# Editing a nanobody against a plant U-box domain

A tryptophan sits on a helix in the U-box domain of putative U-box domain-containing protein 58 from Arabidopsis thaliana. Its broad ring is the landmark of a site built mostly from loops, and that site is our nanobody's target.

Target sequence: QPPSSFFCPITQEVMKDPHFAADGFTYEAESIRKWLSTGHQTSPMTNLRLSHLTLVPNRALRSAIEELV

Starting nanobody: DVQLVESGGGLVQAGGSLRLSCAASGFTEGSSLDYWGRQAPGKGREWVSGITNRIGTTAYASSVKGRFTISRDNAKNTLYLQMNNLKPEDTALYYCAKKDFEFSGGDFYGASIYWGQGTQVTVSS

Modelled complex:
């Protein structure tokens, strides 16, 4: 049973390419990119405005997820 | 027909507890994120806590962490907020919301956000 932190809040599936957003949460890269590309400037988790739209790869989490395979 | 109905608000003395409920109907089984927000008179909306519907990942605003607990009963499709050690500054209209993530042919393309009407919580000193 994977830890809950391995699951994307949008898809609720284990992430393949986890990325940090400005809200401090980690999302599947494709899902958060789509969220932002449709004009949303808010956190998917909090619905509050994001301070910036830059996404950063979460490399430690990606490594932890890959160990489950 | 999509509905969210809050209950459990009321008047309580500082230090007391309340449990809010939000019954949801008309939703399909999909990925959603449920949350509680609040709005005090003359203030902007504040996100309080959220929980994912399938895996149960929780998050809290710093102002309520350690005092409030969010939970879901998936069988009843009901969201809860247990509020302990209430303070006068917790006085607000509390509303539940559901962010229903939308997929078409398996592809994520957006979300719909639904809100309840809210339930008043008033904390007296």
């Amino acid at each position: 049973q994977p830890p809950s932190s391995f699951f994307c809040p949008i898809t609720q599936e284990v992430m393949k390419d986890p990325h940090f957003a400005a809200d401090g949460f980690t999302y599947e890269a494709e899902s958060i990119r789509k969220w932002l590309s449709t004009g949303h400037q808010t956190s998917p988790m909090t619905n509050l405005r994001l301070s910036h739209l830059t996404l950063v790869p979460n490399r430690a989490l990606r490594s932890a997820i890959e160990e489950l395979v | 027909d999509v509905q969210l109905v809050e209950s459990g608000g009321g008047l309580v003395q500082a230090g007391g507890s309340l449990r809010l409920s939000c019954a949801a109907s008309g939703f399909t089984e999909g990925s959603s994120l449920d949350y509680w927000g609040r709005q005090a008179p003359g203030k902007g909306r504040e996100w309080v806590s959220g929980i994912t519907n399938r895996i149960g990942t929780t998050a809290y605003a710093s102002s309520v962490k350690g005092r409030f607990t969010i939970s879901r009963d998936n069988a009843k499709n009901t969201l809860y907020l247990q509020m302990n050690n209430l303070k006068p500054e917790d006085t607000a209209l509390y509303y539940c919301a559901k962010k229903d993530f939308e997929f078409s042919g398996g592809d994520f393309y957006g979300a719909s956000i639904y809100w309840g009407q809210g339930t008043q919580v008033t904390v007296s000193s």

All structures and binding effects here are computed, not measured, and may be mistaken. Residues are numbered sequentially along each chain, without an antibody numbering scheme.

At the start, the binder's first two recognition loops, CDR1 and CDR2, gather around target Gln12, while its third, CDR3, reaches target Ile10 and that tryptophan, Trp35. Each new design is built from and compared with the best so far, called the working design. Edits carry forward only when a design comes out ahead.

## p.Thr52Gln

What does a longer polar side chain do in CDR2?

Result: p.Thr52Gln comes out behind in the prediction. Threonine rests against target Pro9 and Gln12, whereas glutamine keeps only Gln12, and binder Ala59 loses touch with target Phe25. The longer side chain may shift how the loop sits.

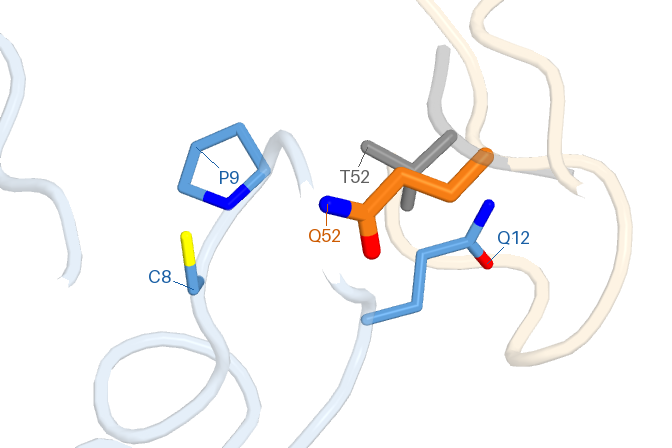
The p.Thr52Gln edit, with the old side chain in gray, the new one in orange, and target Cys8, Pro9 and Gln12 in blue. In every panel, a dashed line is a polar contact in that particular model; only those that persist from model to model count as bonds in the text.

## p.Thr57Ser

Does the methyl group of this CDR2 threonine matter?

Result: p.Thr57Ser comes out level in the prediction. Either residue only grazes target Ser4, so the methyl probably has little to contribute.

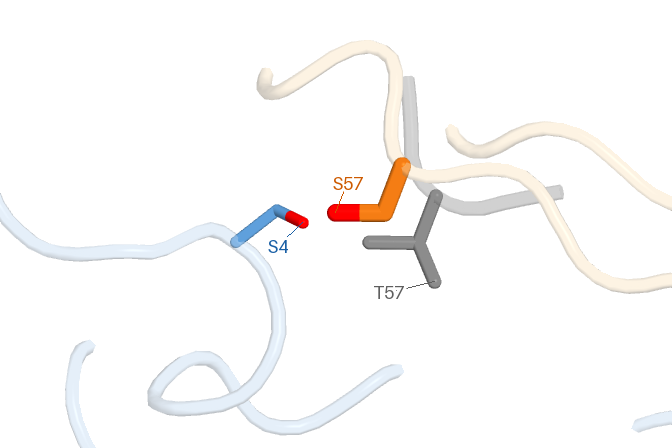
The p.Thr57Ser edit beside target Ser4.

## p.Ile55Arg

How does CDR2 take a positive charge in place of a hydrocarbon?

Result: the prediction is about even for p.Ile55Arg. Arginine retains isoleucine's contact with target Phe7 and its backbone hydrogen bond to Gln12, engages Gln12 further, and forms a salt bridge with target Glu13. Meanwhile, binder Asp107 ends up near the like-charged target Glu30, which may offset those gains.

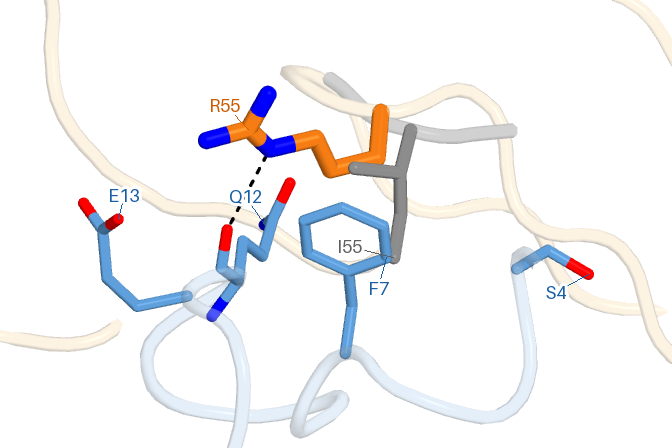
The p.Ile55Arg edit with target Ser4, Phe7, Gln12 and Glu13.

## p.Asn53Tyr

What happens when a ring replaces a small CDR2 amide?

Result: p.Asn53Tyr ties with the working design in the prediction. Asparagine's hydrogen bond to target Gln12 gives way to a glancing contact. Other binder residues also bond to Gln12, which may make this link dispensable.

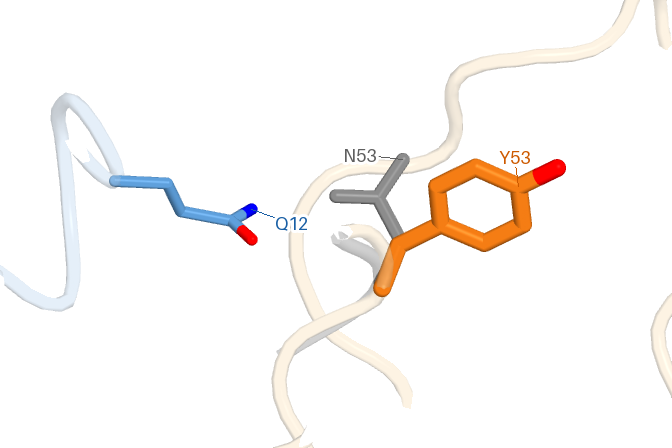
The p.Asn53Tyr edit next to target Gln12.

## p.Leu33Ile

Does it matter where this CDR1 side chain branches?

Result: p.Leu33Ile comes out slightly ahead in the prediction and joins the working design. Leucine lies against target Met45, and isoleucine reaches Pro9 as well. Binder Phe101 also picks up target Trp35. Branching closer to the backbone seems to fit this nonpolar patch a little better.

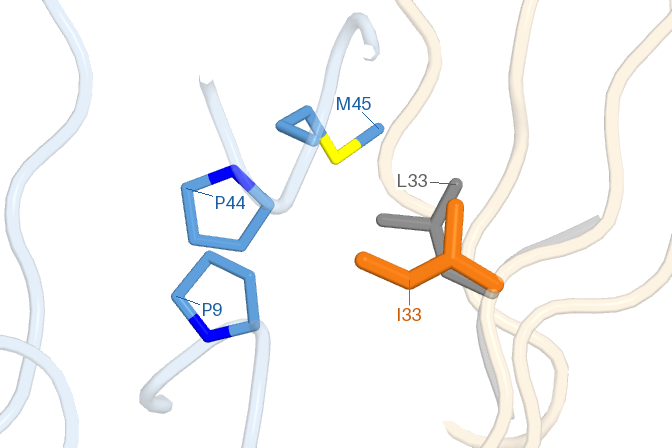
The p.Leu33Ile edit among target Pro9, Pro44 and Met45.

## p.Phe103Ser

What follows from trading this CDR3 ring for a small hydroxyl?

Result: p.Phe103Ser leaves the prediction essentially unchanged. Phenylalanine covers target Ile10 and Thr11, which serine hardly reaches. Binder Phe108 also loses Ile10, while binder Ile113 gains target Asn47. The ring at 103 apparently contributes less than its contacts suggest.

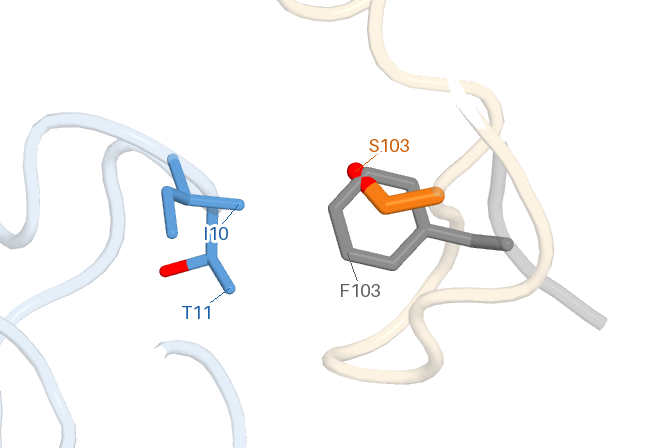
The p.Phe103Ser edit with target Ile10 and Thr11.

## p.Gly50Val

What if a CDR2 glycine acquires a side chain?

Result: p.Gly50Val finishes level in the prediction. Valine settles against target Met45, which glycine only brushes, but binder Phe101 lets go of target Trp35. The gain and loss may cancel.

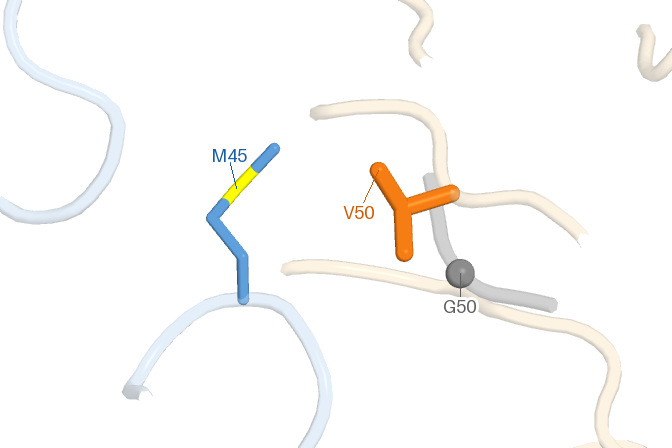
The p.Gly50Val edit beside target Met45.

## p.Lys99Asn/p.Phe103Val/p.Tyr109Glu

How does CDR3 fare with smaller side chains and a more negative charge?

Result: p.Lys99Asn/p.Phe103Val/p.Tyr109Glu comes out ahead in the prediction, and all three edits enter the working design. Binder Asn99 preserves lysine's hydrogen bonds to the target's Pro44 backbone and Asn47, while giving up contact with Trp35. Binder Val103 keeps target Thr11 but loses Ile10. Binder Glu109, like the tyrosine before it, only skims target Lys34.

These contacts do not explain the gain. A neutral amide may make the same bonds at a lower cost in shedding water than lysine, but no single edit can take the credit.

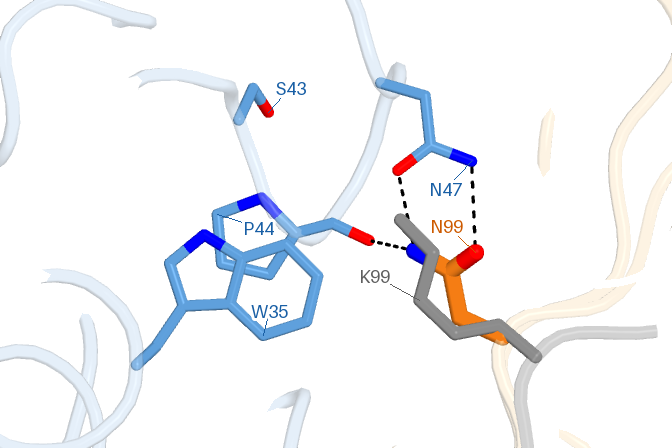
The p.Lys99Asn edit with target Trp35, Ser43, Pro44 and Asn47.

## p.Thr52Ile

How does a purely nonpolar side chain suit binder position 52?

Result: p.Thr52Ile is neither ahead nor behind in the prediction. Isoleucine keeps threonine's contacts with target Pro9 and Gln12 and adds Met45. Nearby in CDR2, Ile55 loses its backbone hydrogen bond to target Gln12, perhaps balancing the extra packing.

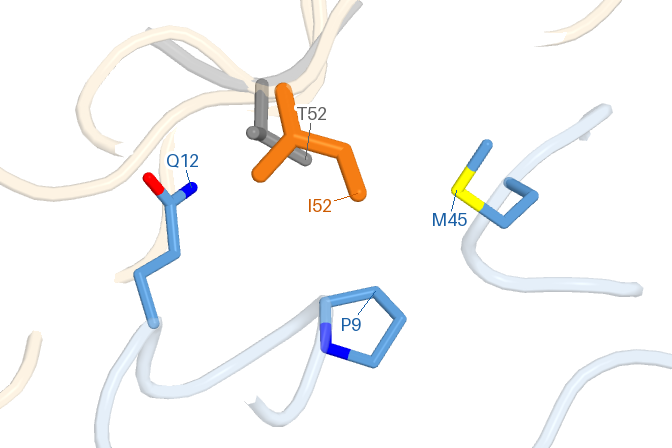
The p.Thr52Ile edit among target Pro9, Gln12 and Met45.

## p.Ile113Met

What does a more flexible side chain do late in CDR3?

Result: the prediction holds steady with p.Ile113Met. Isoleucine leans on target Trp35, whereas methionine meets target Asn47, and binder Asn99 takes up contact with Trp35. This looks like an even exchange of partners.

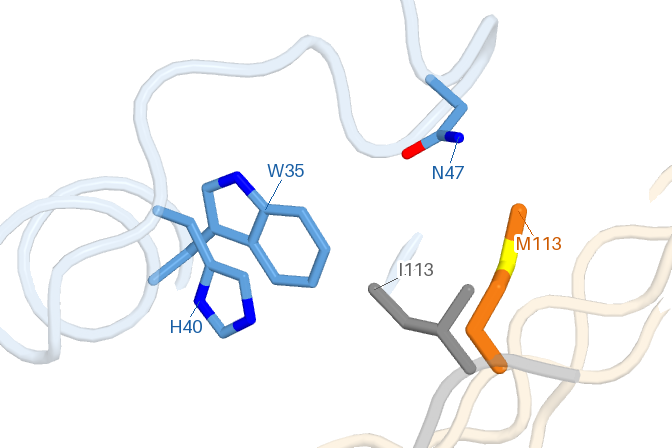
The p.Ile113Met edit with target Trp35, His40 and Asn47.

## p.Thr52Ser

What if binder position 52 keeps its hydroxyl and drops its methyl?

Result: p.Thr52Ser comes out even in the prediction. Serine loses target Pro9 but stays against Gln12 and hydrogen bonds to it. Losing Pro9 is therefore unlikely to be the whole reason glutamine falls behind here.

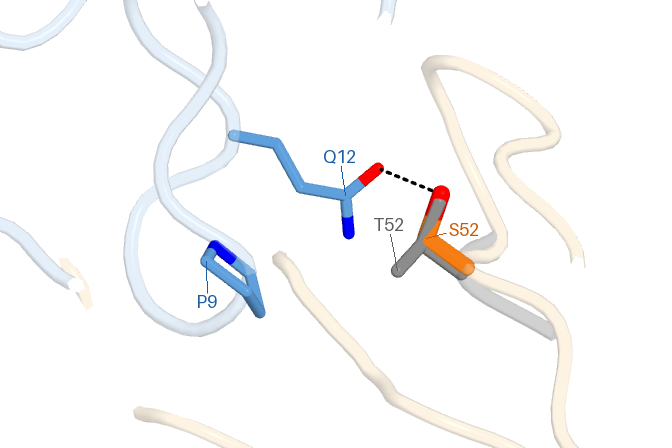
The p.Thr52Ser edit beside target Pro9 and Gln12.

## p.Ala59Val

Does extra bulk matter where CDR2 meets the target's strand?

Result: p.Ala59Val keeps pace with the working design in the prediction. Valine holds alanine's contact with target Phe25 and extends to Met45. There seems to be room here, with little reward for filling it.

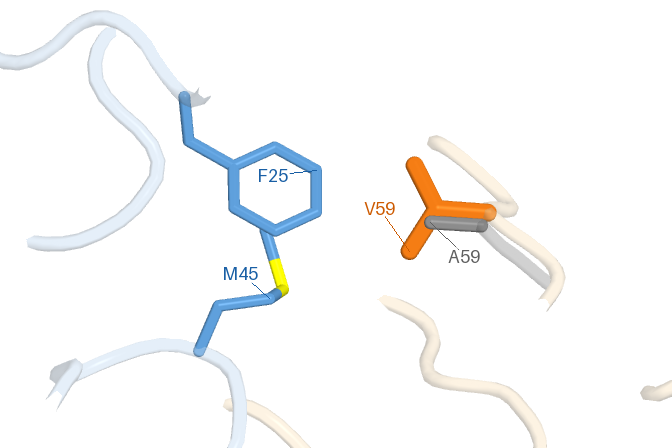
The p.Ala59Val edit with target Phe25 and Met45.

## p.Thr52Ser/p.Asn99Asp/p.Ser112Asp

What happens when the CDR2 serine is combined with two CDR3 aspartates?

Result: p.Thr52Ser/p.Asn99Asp/p.Ser112Asp comes out far behind in the prediction. The binder cannot be placed reliably, so its new contacts are unknown. In the working design, binder Thr52 touches target Pro9 and Gln12, binder Asn99 bonds to the target's Pro44 backbone and Asn47, and binder Ser112 has no consistent partner.

Since p.Thr52Ser alone is neutral, suspicion falls on the aspartates. Unlike lysine or asparagine, a charged aspartate side chain at 99 cannot donate a hydrogen bond to a backbone carbonyl. That is a plausible cause, though Asp112 or the combination could also be responsible.

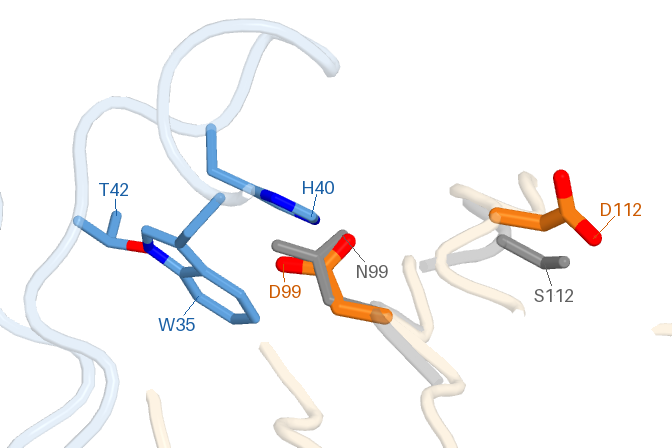
The p.Asn99Asp/p.Ser112Asp edits with target Trp35, His40 and Thr42, the old binder overlaid on the new pose.

## p.Ala59Phe

How does an aromatic ring fare at binder position 59?

Result: the prediction puts p.Ala59Phe level with the working design. Like valine, phenylalanine keeps target Phe25 and adds Met45. Elsewhere in CDR2, Thr57 gains target Ser4 and Thr52 loses target Pro9. Nonpolar side chains of quite different sizes appear interchangeable here.

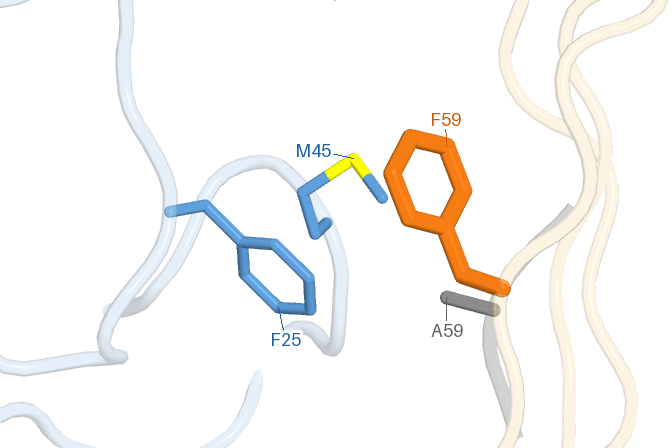
The p.Ala59Phe edit beside target Phe25 and Met45.

## p.Ile55Gly/p.Val103Phe/p.Ala111Gly

What comes of introducing two glycines while restoring a CDR3 ring?

Result: p.Ile55Gly/p.Val103Phe/p.Ala111Gly lands far behind in the prediction. In CDR2, Ile55 lies across target Ser4, Phe7 and Gln12 and bonds to Gln12 through its backbone, while glycine retains only a faint touch on Gln12. In CDR3, Gly111 loses alanine's contact with target Trp35. Binder Phe103 spreads beyond target Thr11 to Ile10, Glu30, Ser31 and Lys34.

Earlier working designs tolerate Phe103, so the glycines are the likelier cause, as they remove packing and may loosen the loops. Their separate effects remain untested.

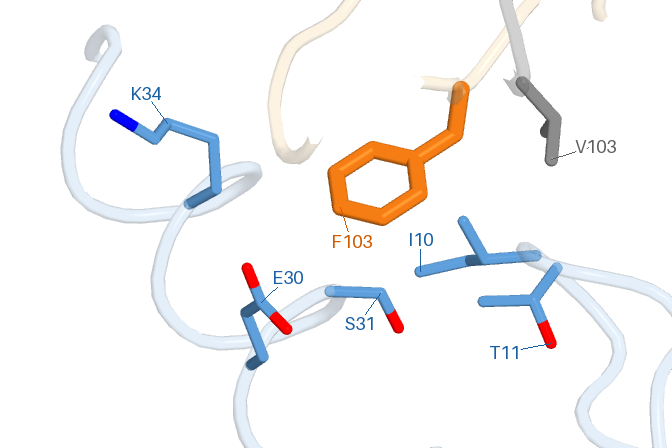
The p.Val103Phe edit with target Ile10, Thr11, Glu30, Ser31 and Lys34.

## p.Phe108His

How does a smaller, more polar ring in CDR3 suit the target's helix?

Result: p.Phe108His falls behind in the prediction. Phenylalanine nestles among target Ile10, Ser31, Lys34 and Trp35, with a backbone hydrogen bond to Lys34. Histidine loses that bond along with the Ile10 and Trp35 contacts. This patch probably prefers a larger, more hydrophobic ring that can span those nonpolar side chains.

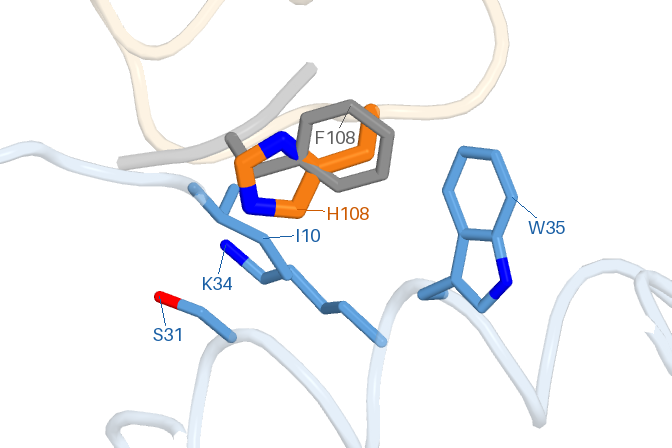
The p.Phe108His edit with target Ile10, Ser31, Lys34 and Trp35, the old binder overlaid on the new pose.

## p.Thr52Tyr

What does a large aromatic do at binder position 52?

Result: p.Thr52Tyr comes out about level in the prediction. Tyrosine keeps target Pro9 and Gln12 and adds Met45, while binder Ile55 loses target Ser4 and its backbone bond to Gln12. With tyrosine tolerated, size alone seems not to explain glutamine's setback, though that edit is made on an earlier working design.

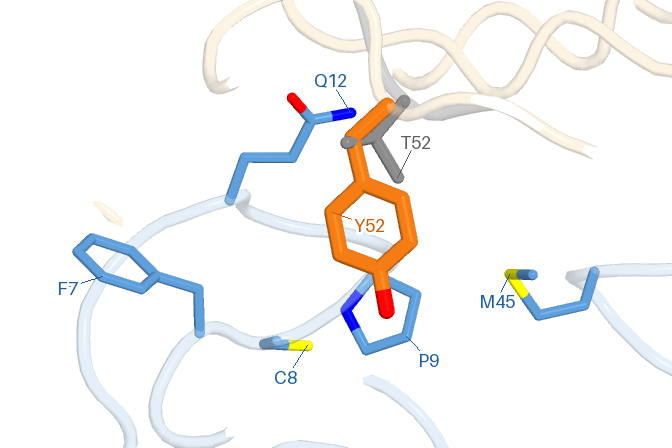
The p.Thr52Tyr edit among target Phe7, Cys8, Pro9, Gln12 and Met45.

## p.Ala111Leu

What happens when this CDR3 alanine grows into a leucine?

Result: the prediction places p.Ala111Leu behind the working design. Both residues touch target Trp35, so leucine finds no new partner, and binder Phe108 loses target Ser31. The extra bulk may nudge CDR3 out of its fit against the helix.

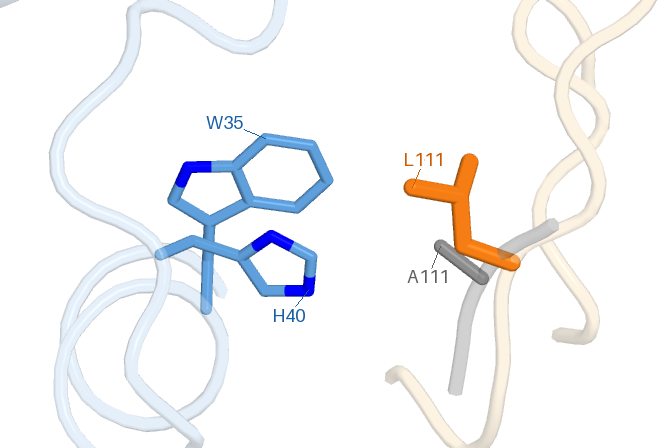
The p.Ala111Leu edit beside target Trp35 and His40.

## p.Tyr35Asn

How does a short amide compare with the tyrosine in CDR1?

Result: p.Tyr35Asn comes out ahead in the prediction and becomes part of the working design. Tyrosine lies against target Asn47 and hydrogen bonds to it. Asparagine bonds instead to the backbone of target Met45, and binder framework residue Trp115 comes into contact with Asn47. A short link to the backbone may let this target loop sit more snugly against the binder.

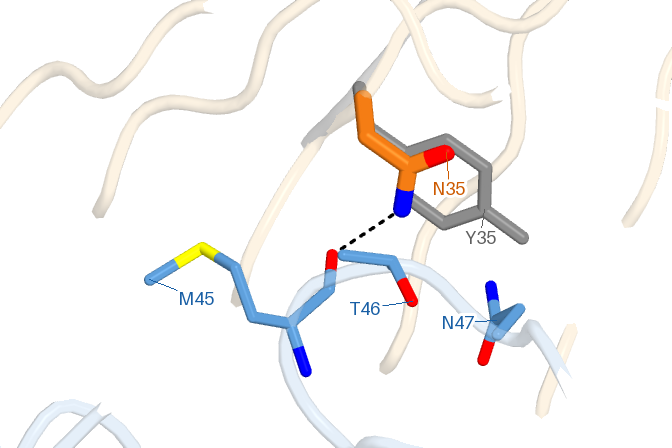
The p.Tyr35Asn edit with target Met45, Thr46 and Asn47.

## p.Leu33Ile/p.Tyr35Asn/p.Lys99Asn/p.Phe103Val/p.Tyr109Glu

The best design overall carries these five edits and comes out far ahead of the start in the prediction.

Final sequence: DVQLVESGGGLVQAGGSLRLSCAASGFTEGSSIDNWGRQAPGKGREWVSGITNRIGTTAYASSVKGRFTISRDNAKNTLYLQMNNLKPEDTALYYCAKNDFEVSGGDFEGASIYWGQGTQVTVSS

Its interface is modelled with confidence. It includes a salt bridge between binder Glu109 and target Lys34, which is absent when that edit first appears.

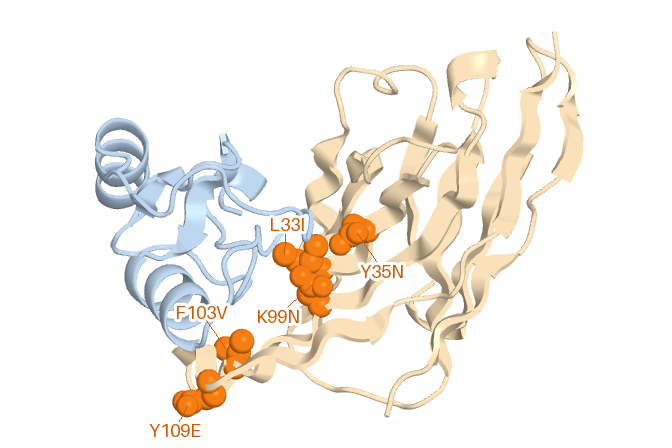
The whole final complex, with the target in pale blue, the binder in pale orange, and side chains that differ from the start as orange spheres.

## What this target wants from a binder

Around target Trp35 and Ile10, the predictions favor a closely fitted hydrophobic surface from CDR3. That means a nonpolar ring at binder position 108 and a small side chain at 111, with Phe101 and Ile113 alongside. Histidine at 108 and leucine at 111 are both disfavored.

Along the target loop from Pro44 to Asn47, they favor short, neutral hydrogen bond donors that reach the backbone. Asparagine fills this role at binder positions 35 and 99, although only the edit at 35 is tested alone. Isoleucine at binder position 33 has a slight edge over leucine against target Pro9 and Met45.

Around target Gln12, the favored design keeps a web of CDR1 and CDR2 hydrogen bonds, plus a side chain at binder position 55 long enough to reach target Phe7. Isoleucine and arginine both serve. Binder position 52 accepts threonine, serine, isoleucine or tyrosine, but glutamine fares worse.

The predictions also argue against pairing aspartates at binder positions 99 and 112, or glycines at 55 and 111, though both warnings come from combined edits. Extra bulk against target Met45 from binder positions 50, 52 or 59 adds contact without improving predicted binding.